Designing a nanobody against the toxin RelE

The target is RelE, the toxin of a bacterial addiction module. The site is mostly helical, with a small contribution from strand and loop residues, and it mixes hydrophobic side chains with charged ones.

Target sequence: MKLLRFLGDSLTCLREFPEDAKHDAGYQLDKVQRGEQPDDFKPMPSIGKGVEEIRVRDDSGTFRVIYTARLANAVYVLHAFQKKTQATAKRDIELAKKRFIELARGAQ

Starting nanobody: EVKLVESGGGLVQPGGSLRLSCAASGGTIVLFAMGWYRQTPGKQRDLVADITDRGSTNYGDSVKGRFTISRDNTKNTVYLQMNSLKPEDTAVYYCARQGPSSSGFRGRNYDYWGQGTQVTVSS

Modelled complex:
């Protein structure tokens, strides 16, 4: 089972989800730590190879957790946010991409 | 398949201390409440202590001031420090992790349980 690590303020963002959405996201991350796929996910090649987005629905809206499990020793959570429109906001993608680049540079 | 494994139980004299550990695998504890329950034969499981993902604690009335729950998210482990033990504390102690739903006792639903560890306080 891989460790779970949170980059930047991603843990704080996850903790701000409504309780049911937070716990569902945690349950999906449990699956990723075991090498399984989340129930509802999307590849995010615009951020980086091996980057994926967990999709979480809640009564209050839709939520996203961007992560990578491509590194051997950990699952890295890059960003977590509420989707306020049907399209993922460009700034959320840019933040996740910035964190992915920093992660890859540090792994060198 | 979240798995919880309790350890640290045993035989202790009244007034003694024990520290229980609960190691989680197959899932993380960092986003979930964790709890300790205890059960004697023929009775329902009773809350001993629980702790939120943010660190807020809650204790059963009979253990307040004697027991302390804590968590170490980096070790994926939750602890129960038990001081001033009494014969009435004799029970099987179970670790639990909150499931995906937030409903249940005190607004929490504990879906994952360990096998239990025996604590015996003999006079």
């Amino acid at each position: 089972m891989k460790l779970l690590r949170f980059l930047g303020d991603s843990l704080t963002c996850l903790r701000e989800f409504p309780e049911d959405a937070k716990h569902d996201a945690g349950y999906q991350l449990d699956k990723v730590q075991r090498g399984e796929q989340p129930d509802d996910f999307k590849p995010m090649p615009s951020i980086g190879k091996g980057v994926e987005e967990i999709r979480v629905r809640d009564d209050s809206g839709t939520f996203r957790v961007i992560y990578t499990a491509r590194l051997a020793n950990a699952v890295y959570v890059l960003h977590a946010f509420q989707k306020k429109t049907q399209a993922t906001a460009k700034r959320d993608i840019e933040l996740a991409k910035k964190r992915f680049i920093e992660l890859a540079r540090g792994a060198q | 398949e979240v798995k919880l494994v309790e350890s640290g139980g045993g035989l202790v004299q009244p007034g003694g201390s024990l520290r229980l550990s609960c190691a989680a695998s197959g899932g993380t504890i960092v986003l979930f409440a964790m709890g300790w329950y205890r059960q004697t034969p023929g009775k329902q499981r009773d809350l001993v202590a629980d702790i939120t993902d943010r660190g807020s604690t809650n204790y059963g009335d009979s253990v307040k001031g004697r027991f302390t729950i804590s968590r170490d998210n980096t070790k994926n482990t939750v602890y129960l420090q038990m001081n001033s033990l009494k014969p009435e504390d004799t029970a099987v102690y179970y670790c639990a992790r909150q499931g995906p739903s937030s409903s249940g006792f005190r607004g929490r639903n504990y879906d994952y349980w360990g096998q239990g560890t025996q604590v015996t306080v003999s006079s």

Every structure and binding outcome here is computed rather than measured. Residues are numbered sequentially along each chain, without an antibody numbering scheme.

In the starting model, the binder's CDR1 loop lies across target L4, F6, L11 and L14. CDR2 meets target R15 and K22, while CDR3 reaches target H23, Y27 and D30. Edits always name binder residues. Each mutant is built from, and compared with, the best design so far, called the reference.

1. In CDR2, binder R54 rests against target R15 and hydrogen-bonds to its backbone. What happens when R54G removes the side chain? Result: Predicted affinity decreases. Glycine makes no lasting contact, which suggests that the interaction with target R15 contributes.

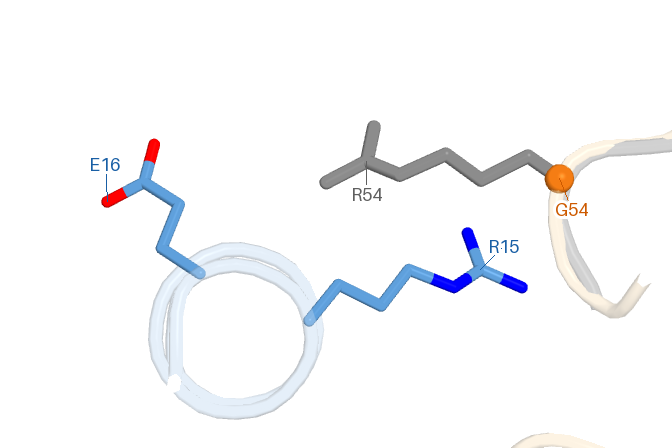
R54G beside target R15 and E16, with the old side chain in gray, the new residue in orange and target residues in blue. These views use one predicted model apiece and draw its polar contacts as dashes; the text follows the consensus of the predictions, so the two can differ.

2. Binder G26 makes a backbone hydrogen bond with target R34, binder G27 grazes target M1, D30 and Q33, and binder G99 brushes target H23. What do G26E, G27R and G99P do together? Result: Predicted affinity decreases sharply, and no reliable binding pose emerges. Glycine fits tight spaces and unusual backbone angles, so any of these edits might distort a loop.

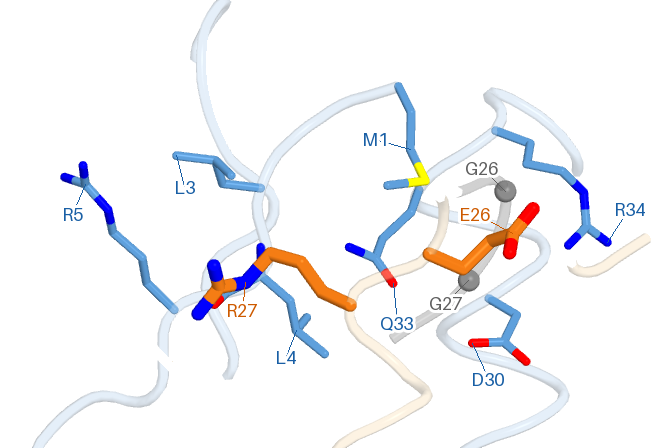
G26E and G27R, overlaid on the reference pose near target M1, D30, Q33 and R34.

3. How does R54Q fare, setting a neutral side chain against target R15 in place of arginine? Result: Predicted affinity is essentially unchanged, and the reference stays. Glutamine loses the hydrogen bond but still leans on target R15. Given the glycine result, packing seems to matter more here than charge or that bond.

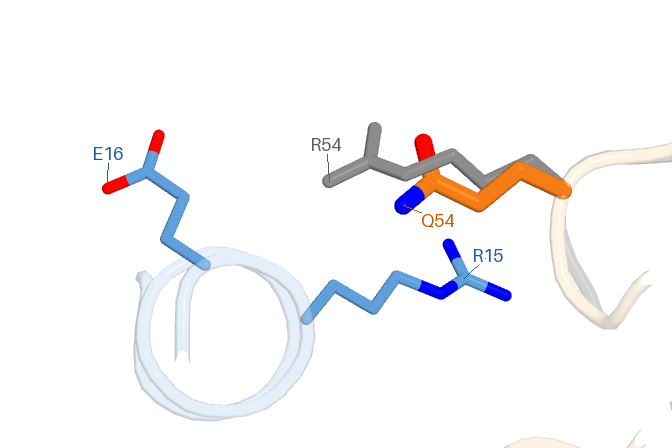
R54Q next to target R15 and E16.

4. Binder L31 in CDR1 nestles against target L14 and K22. What follows from L31M, which swaps one hydrophobic residue for another? Result: There is a large decrease in predicted affinity. The mutant cannot be placed with confidence, so we can only infer that leucine's branched tip fits better than methionine's longer, flexible chain.

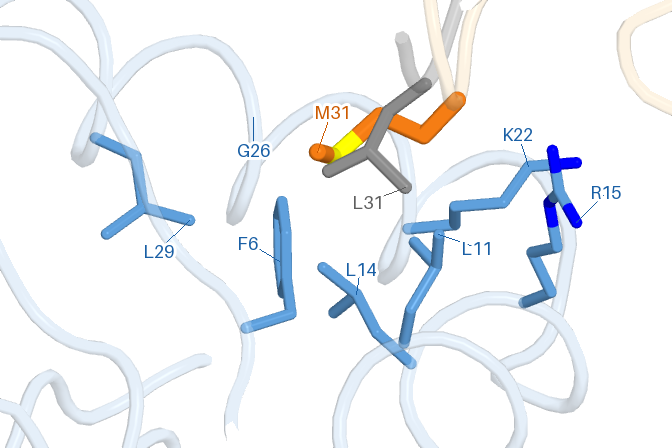
L31M among target F6, L11, L14 and K22.

5. Binder T28, also in CDR1, touches target L4 and has a backbone hydrogen bond with target D30. What does the negative charge of T28D bring? Result: Predicted affinity increases, and this mutant becomes the reference. Aspartate makes the same contacts as threonine, so they do not explain the gain.

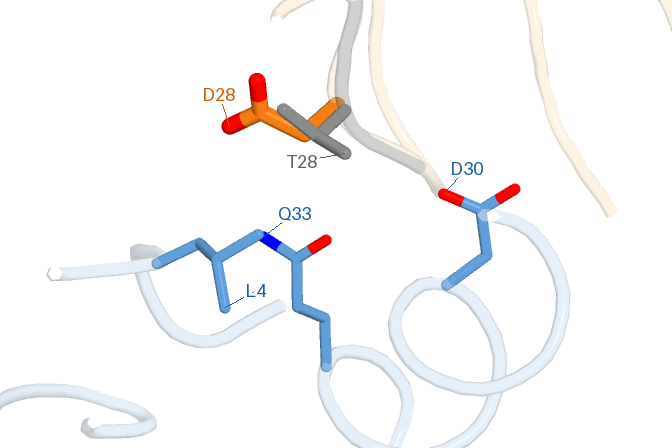
T28D with target L4, D30 and Q33.

6. Binder L31 meets target L14 and K22, binder D53 forms salt bridges with target R15 and K22, and binder S101 touches target D24. How do L31Y, D53I and S101G combine? Result: Predicted affinity decreases greatly, with no dependable pose. Crowding by tyrosine and loss of the acidic partner are both plausible causes, but the edits cannot be separated.

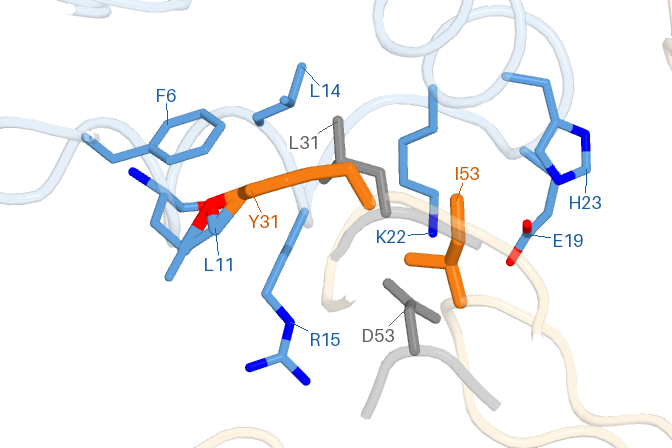
L31Y and D53I near target L14, R15 and K22.

7. Binder F32 lies on target H23 and G26, while in CDR3, P100 meets target Y27 and S101 meets target D24. What comes of F32Y, P100G and S101V? Result: Predicted affinity decreases. Tyrosine keeps the packing and adds hydrogen bonds to the backbone of target H23 and Y27, but binder positions 100 and 101 lose steady contact. Trading rigid proline for glycine may loosen the loop.

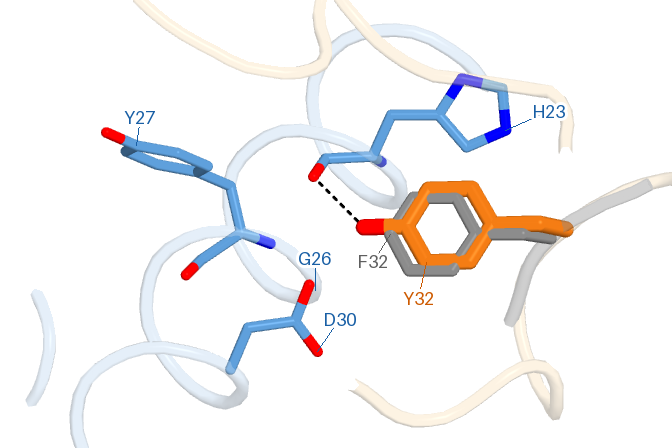
F32Y beside target H23, G26 and Y27.

8. Again, binder F32 starts on target H23 and G26, and binder S101 on target D24. What if F32Y and S101V come with D111K, at a CDR3 position with no regular target contact? Result: Predicted affinity increases greatly, and all three edits join T28D in the reference. The tyrosine again bonds to the target backbone, and the lysine just reaches target Y27. Valine rests on target D20 and makes a backbone hydrogen bond with target D24. Binder P100 now also meets target D24, and binder R106 forms a salt bridge with target D20, though binder Q98 stops packing against target H23. CDR3 appears to settle onto the acidic patch, but no single edit can take the credit.

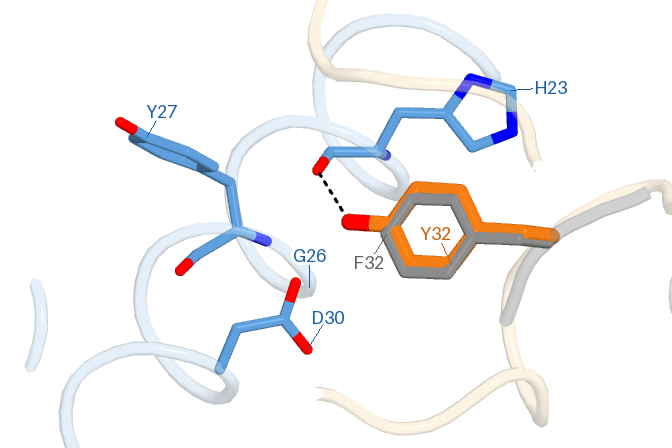
F32Y with target H23, G26, Y27 and D30.

9. Binder G27 only skims target M1, D30 and Q33. What does G27R do by itself? Result: Predicted affinity decreases steeply, and the pose becomes uncertain. Although target D30 offers an opposite charge, arginine may be too bulky for this part of CDR1.

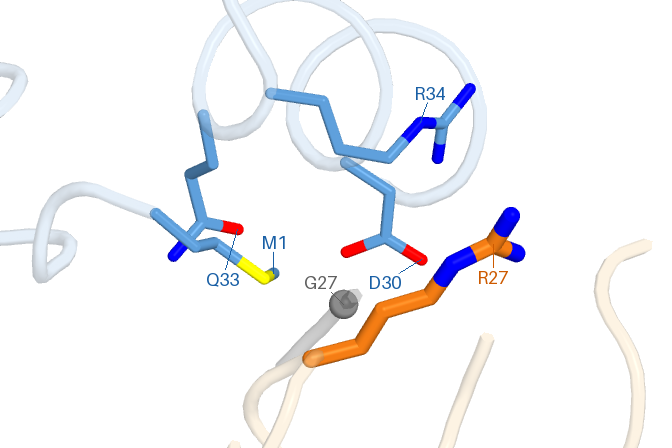
G27R near target M1, D30, Q33 and R34.

10. Binder Y32 lies on target H23 and G26 and bonds to the backbone of target H23 and Y27. What happens when Y32F takes away its hydroxyl? Result: Predicted affinity holds about level, and the reference keeps tyrosine. The hydrogen bonds vanish while the ring contacts remain, so the gain in mutant 8 probably owes more to S101V, D111K or both.

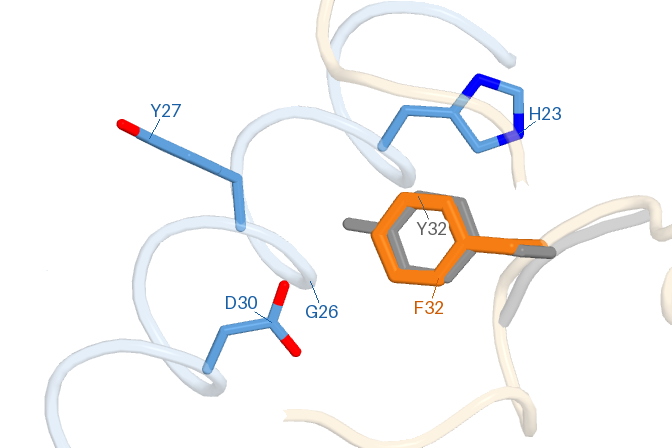
Y32F against target H23, G26 and Y27.

11. How does the aromatic ring of G27Y fare where glycine lightly touches target M1, D30 and Q33? Result: A large decrease in predicted affinity follows, with no trustworthy pose. Tyrosine and arginine fare alike despite their different chemistry, pointing to a need for glycine's small size or backbone freedom.

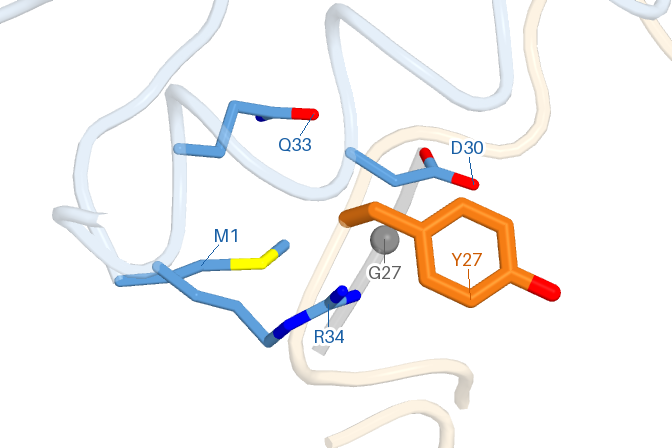
G27Y, overlaid on the reference pose beside target M1, D30, Q33 and R34.

12. Binder G27 borders target M1, D30 and Q33, binder R54 engages target R15, and binder V101 meets target D20 and D24. Where do G27L, R54K and V101T lead? Result: Predicted affinity decreases sharply, and the binder has no convincing placement. The earlier edits at position 27 make leucine the main suspect, though the other two may contribute.

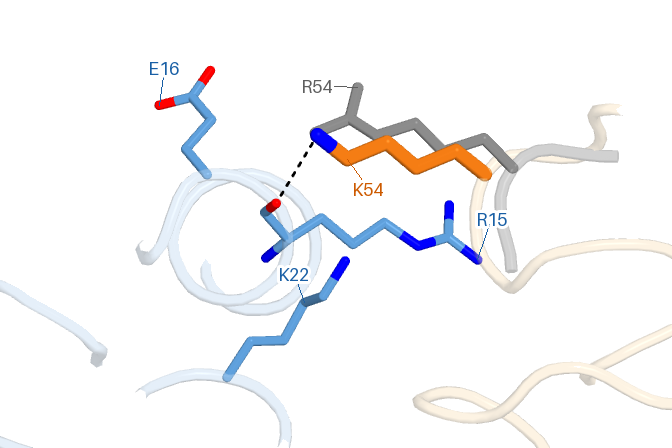
R54K near target R15, E16 and K22.

13. Binder R54 contacts target R15, binder P100 sits on target D24 and Y27, and binder V101 engages target D20 and D24. What is the effect of R54G, P100V and V101R? Result: Predicted affinity decreases greatly. The new arginine forms salt bridges with target D20 and D24, valine contacts target H23, D24 and Y27, and hydrogen bonds appear elsewhere. However, glycine hardly reaches target R15, and binder R106 loses target D20. These losses, along with that of proline's rigidity, may outweigh the additions.

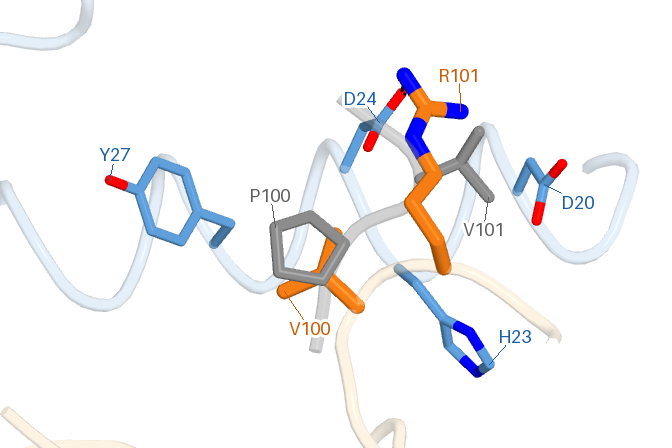
P100V and V101R with target D20, H23, D24 and Y27.

14. Binder V30 rests on target F6 and L11, binder L31 on target L14 and K22, and binder Y112 grazes target Y27. What do V30W, L31V and Y112R produce? Result: The decrease in predicted affinity is large, and no clear pose emerges. Enlarging one hydrophobic residue while shortening its neighbour may spoil the fit of CDR1, although no edit is isolated.

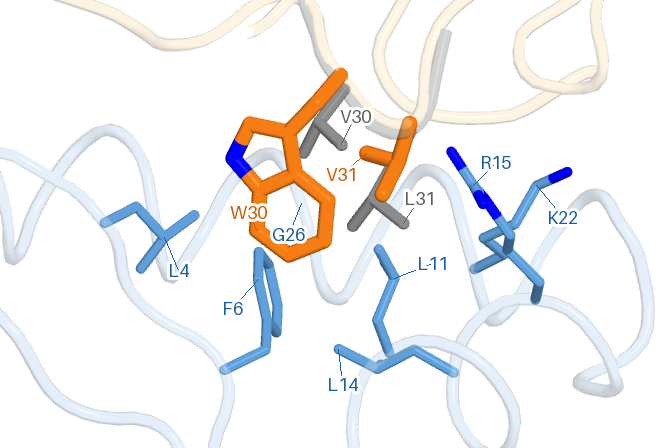
V30W and L31V, overlaid on the reference pose near target F6, L11, L14 and K22.

15. Binder L31 touches target L14 and K22, binder G99 skims target H23, and binder S102 hydrogen-bonds to target D24. How does the design respond to L31I, G99L and S102R? Result: Predicted affinity decreases steeply, leaving the pose in doubt. Altered branching, crowding in CDR3 or removal of the serine hydroxyl could each be responsible.

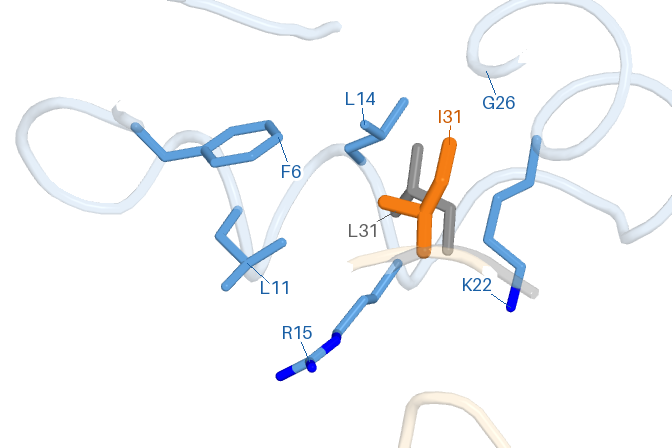
L31I among target F6, L11, L14 and K22.

16. Binder G26 has a backbone hydrogen bond with target R34, binder G99 brushes target H23, and binder R106 pairs with target D20. What about G26S, G99I and R106G? Result: Predicted affinity shows a large decrease, without a reliable pose. Glycine cannot supply the salt bridge, and the two added side chains may strain their loops.

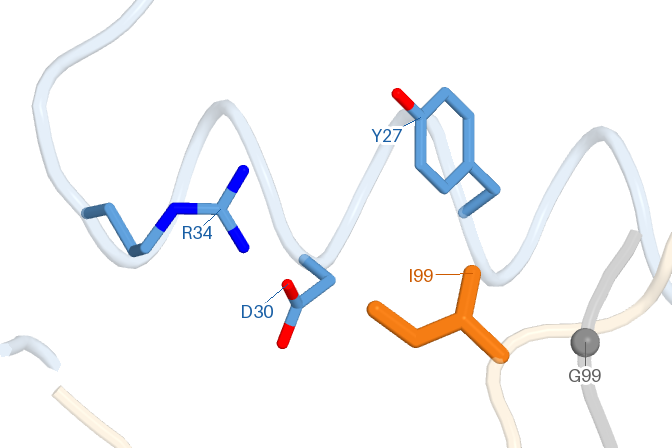
G99I with target Y27, D30 and R34.

17. Binder P100 presses against target D24 and Y27. What does P100G do alone? Result: Predicted affinity decreases sharply. Glycine only grazes target H23, D24 and Y27, and neighbouring binder V101 loses its backbone hydrogen bond with target D24. Proline likely provides both a packing surface and a shape that positions the next residue.

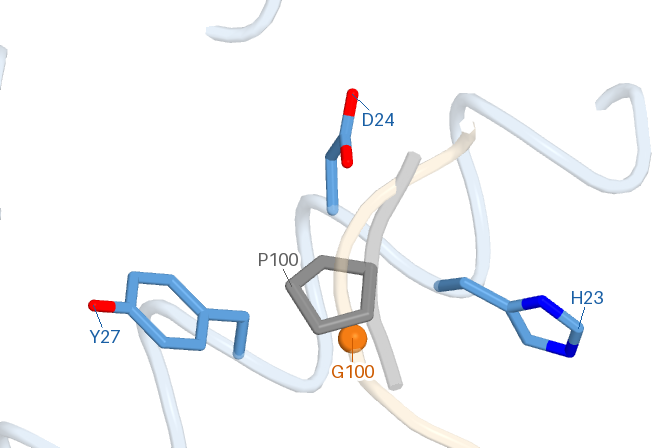
P100G beside target H23, D24 and Y27.

18. Binder R54 engages target R15, binder S102 hydrogen-bonds to target D24, and binder R106 pairs with target D20. What follows from R54K, S102G and R106S? Result: Predicted affinity decreases greatly. Lysine still lies against target R15, but binder positions 102 and 106 disengage. Binder P100 and V101 also lose contacts with target D24, although binder Q98 regains packing against target H23. A weaker hold on the acidic patch is the likely cause.

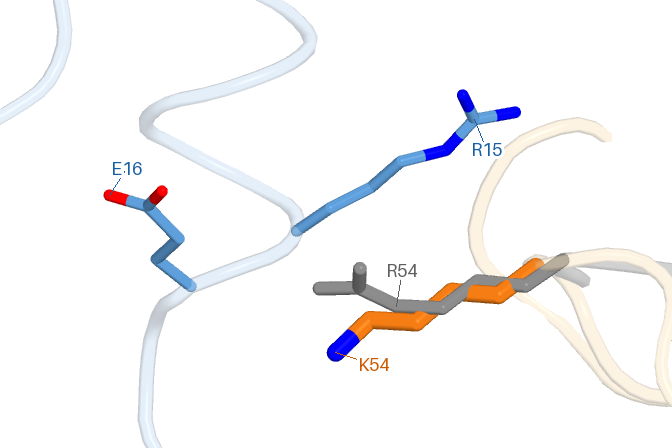
R54K beside target R15 and E16.

The best design overall is mutant 8, which carries T28D, F32Y, S101V and D111K. Its predicted affinity is far above that of the start, and its interface is modelled with confidence.

Final nanobody: EVKLVESGGGLVQPGGSLRLSCAASGGDIVLYAMGWYRQTPGKQRDLVADITDRGSTNYGDSVKGRFTISRDNTKNTVYLQMNSLKPEDTAVYYCARQGPVSSGFRGRNYKYWGQGTQVTVSS

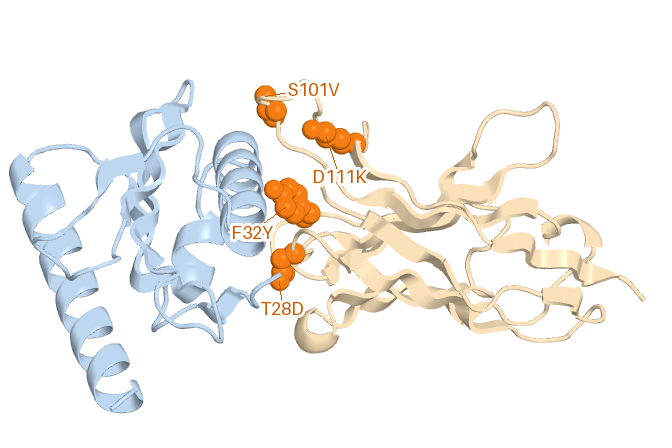
The final complex, with the target in pale blue, the binder in pale orange and the side chains that differ from the start as orange spheres.

So what does RelE want from a binder? In CDR1, the predictions favor glycine at 27, aspartate over threonine at 28, and leucine at 31 against target L14 and K22. Either phenylalanine or tyrosine serves at 32, over target H23 and G26. In CDR2, they favor a side chain at 54 long enough to lie along target R15, such as arginine or glutamine.

In CDR3, they favor a loop seated on target D20 and D24, with proline at 100. Binder V101, S102, R106 and K111 belong to the favored arrangement, but their support comes from combined edits, as does that for binder G26, V30, D53 and G99. Binder R97 and Q98 provide polar contacts to target D30 and H23, respectively, and remain untested.

The predictions argue against bulk at binder position 27, even a mild swap at 31, and glycine at 54 or 100. They also suggest that new hydrogen bonds and salt bridges are no guarantee of improvement when the existing fit is disturbed.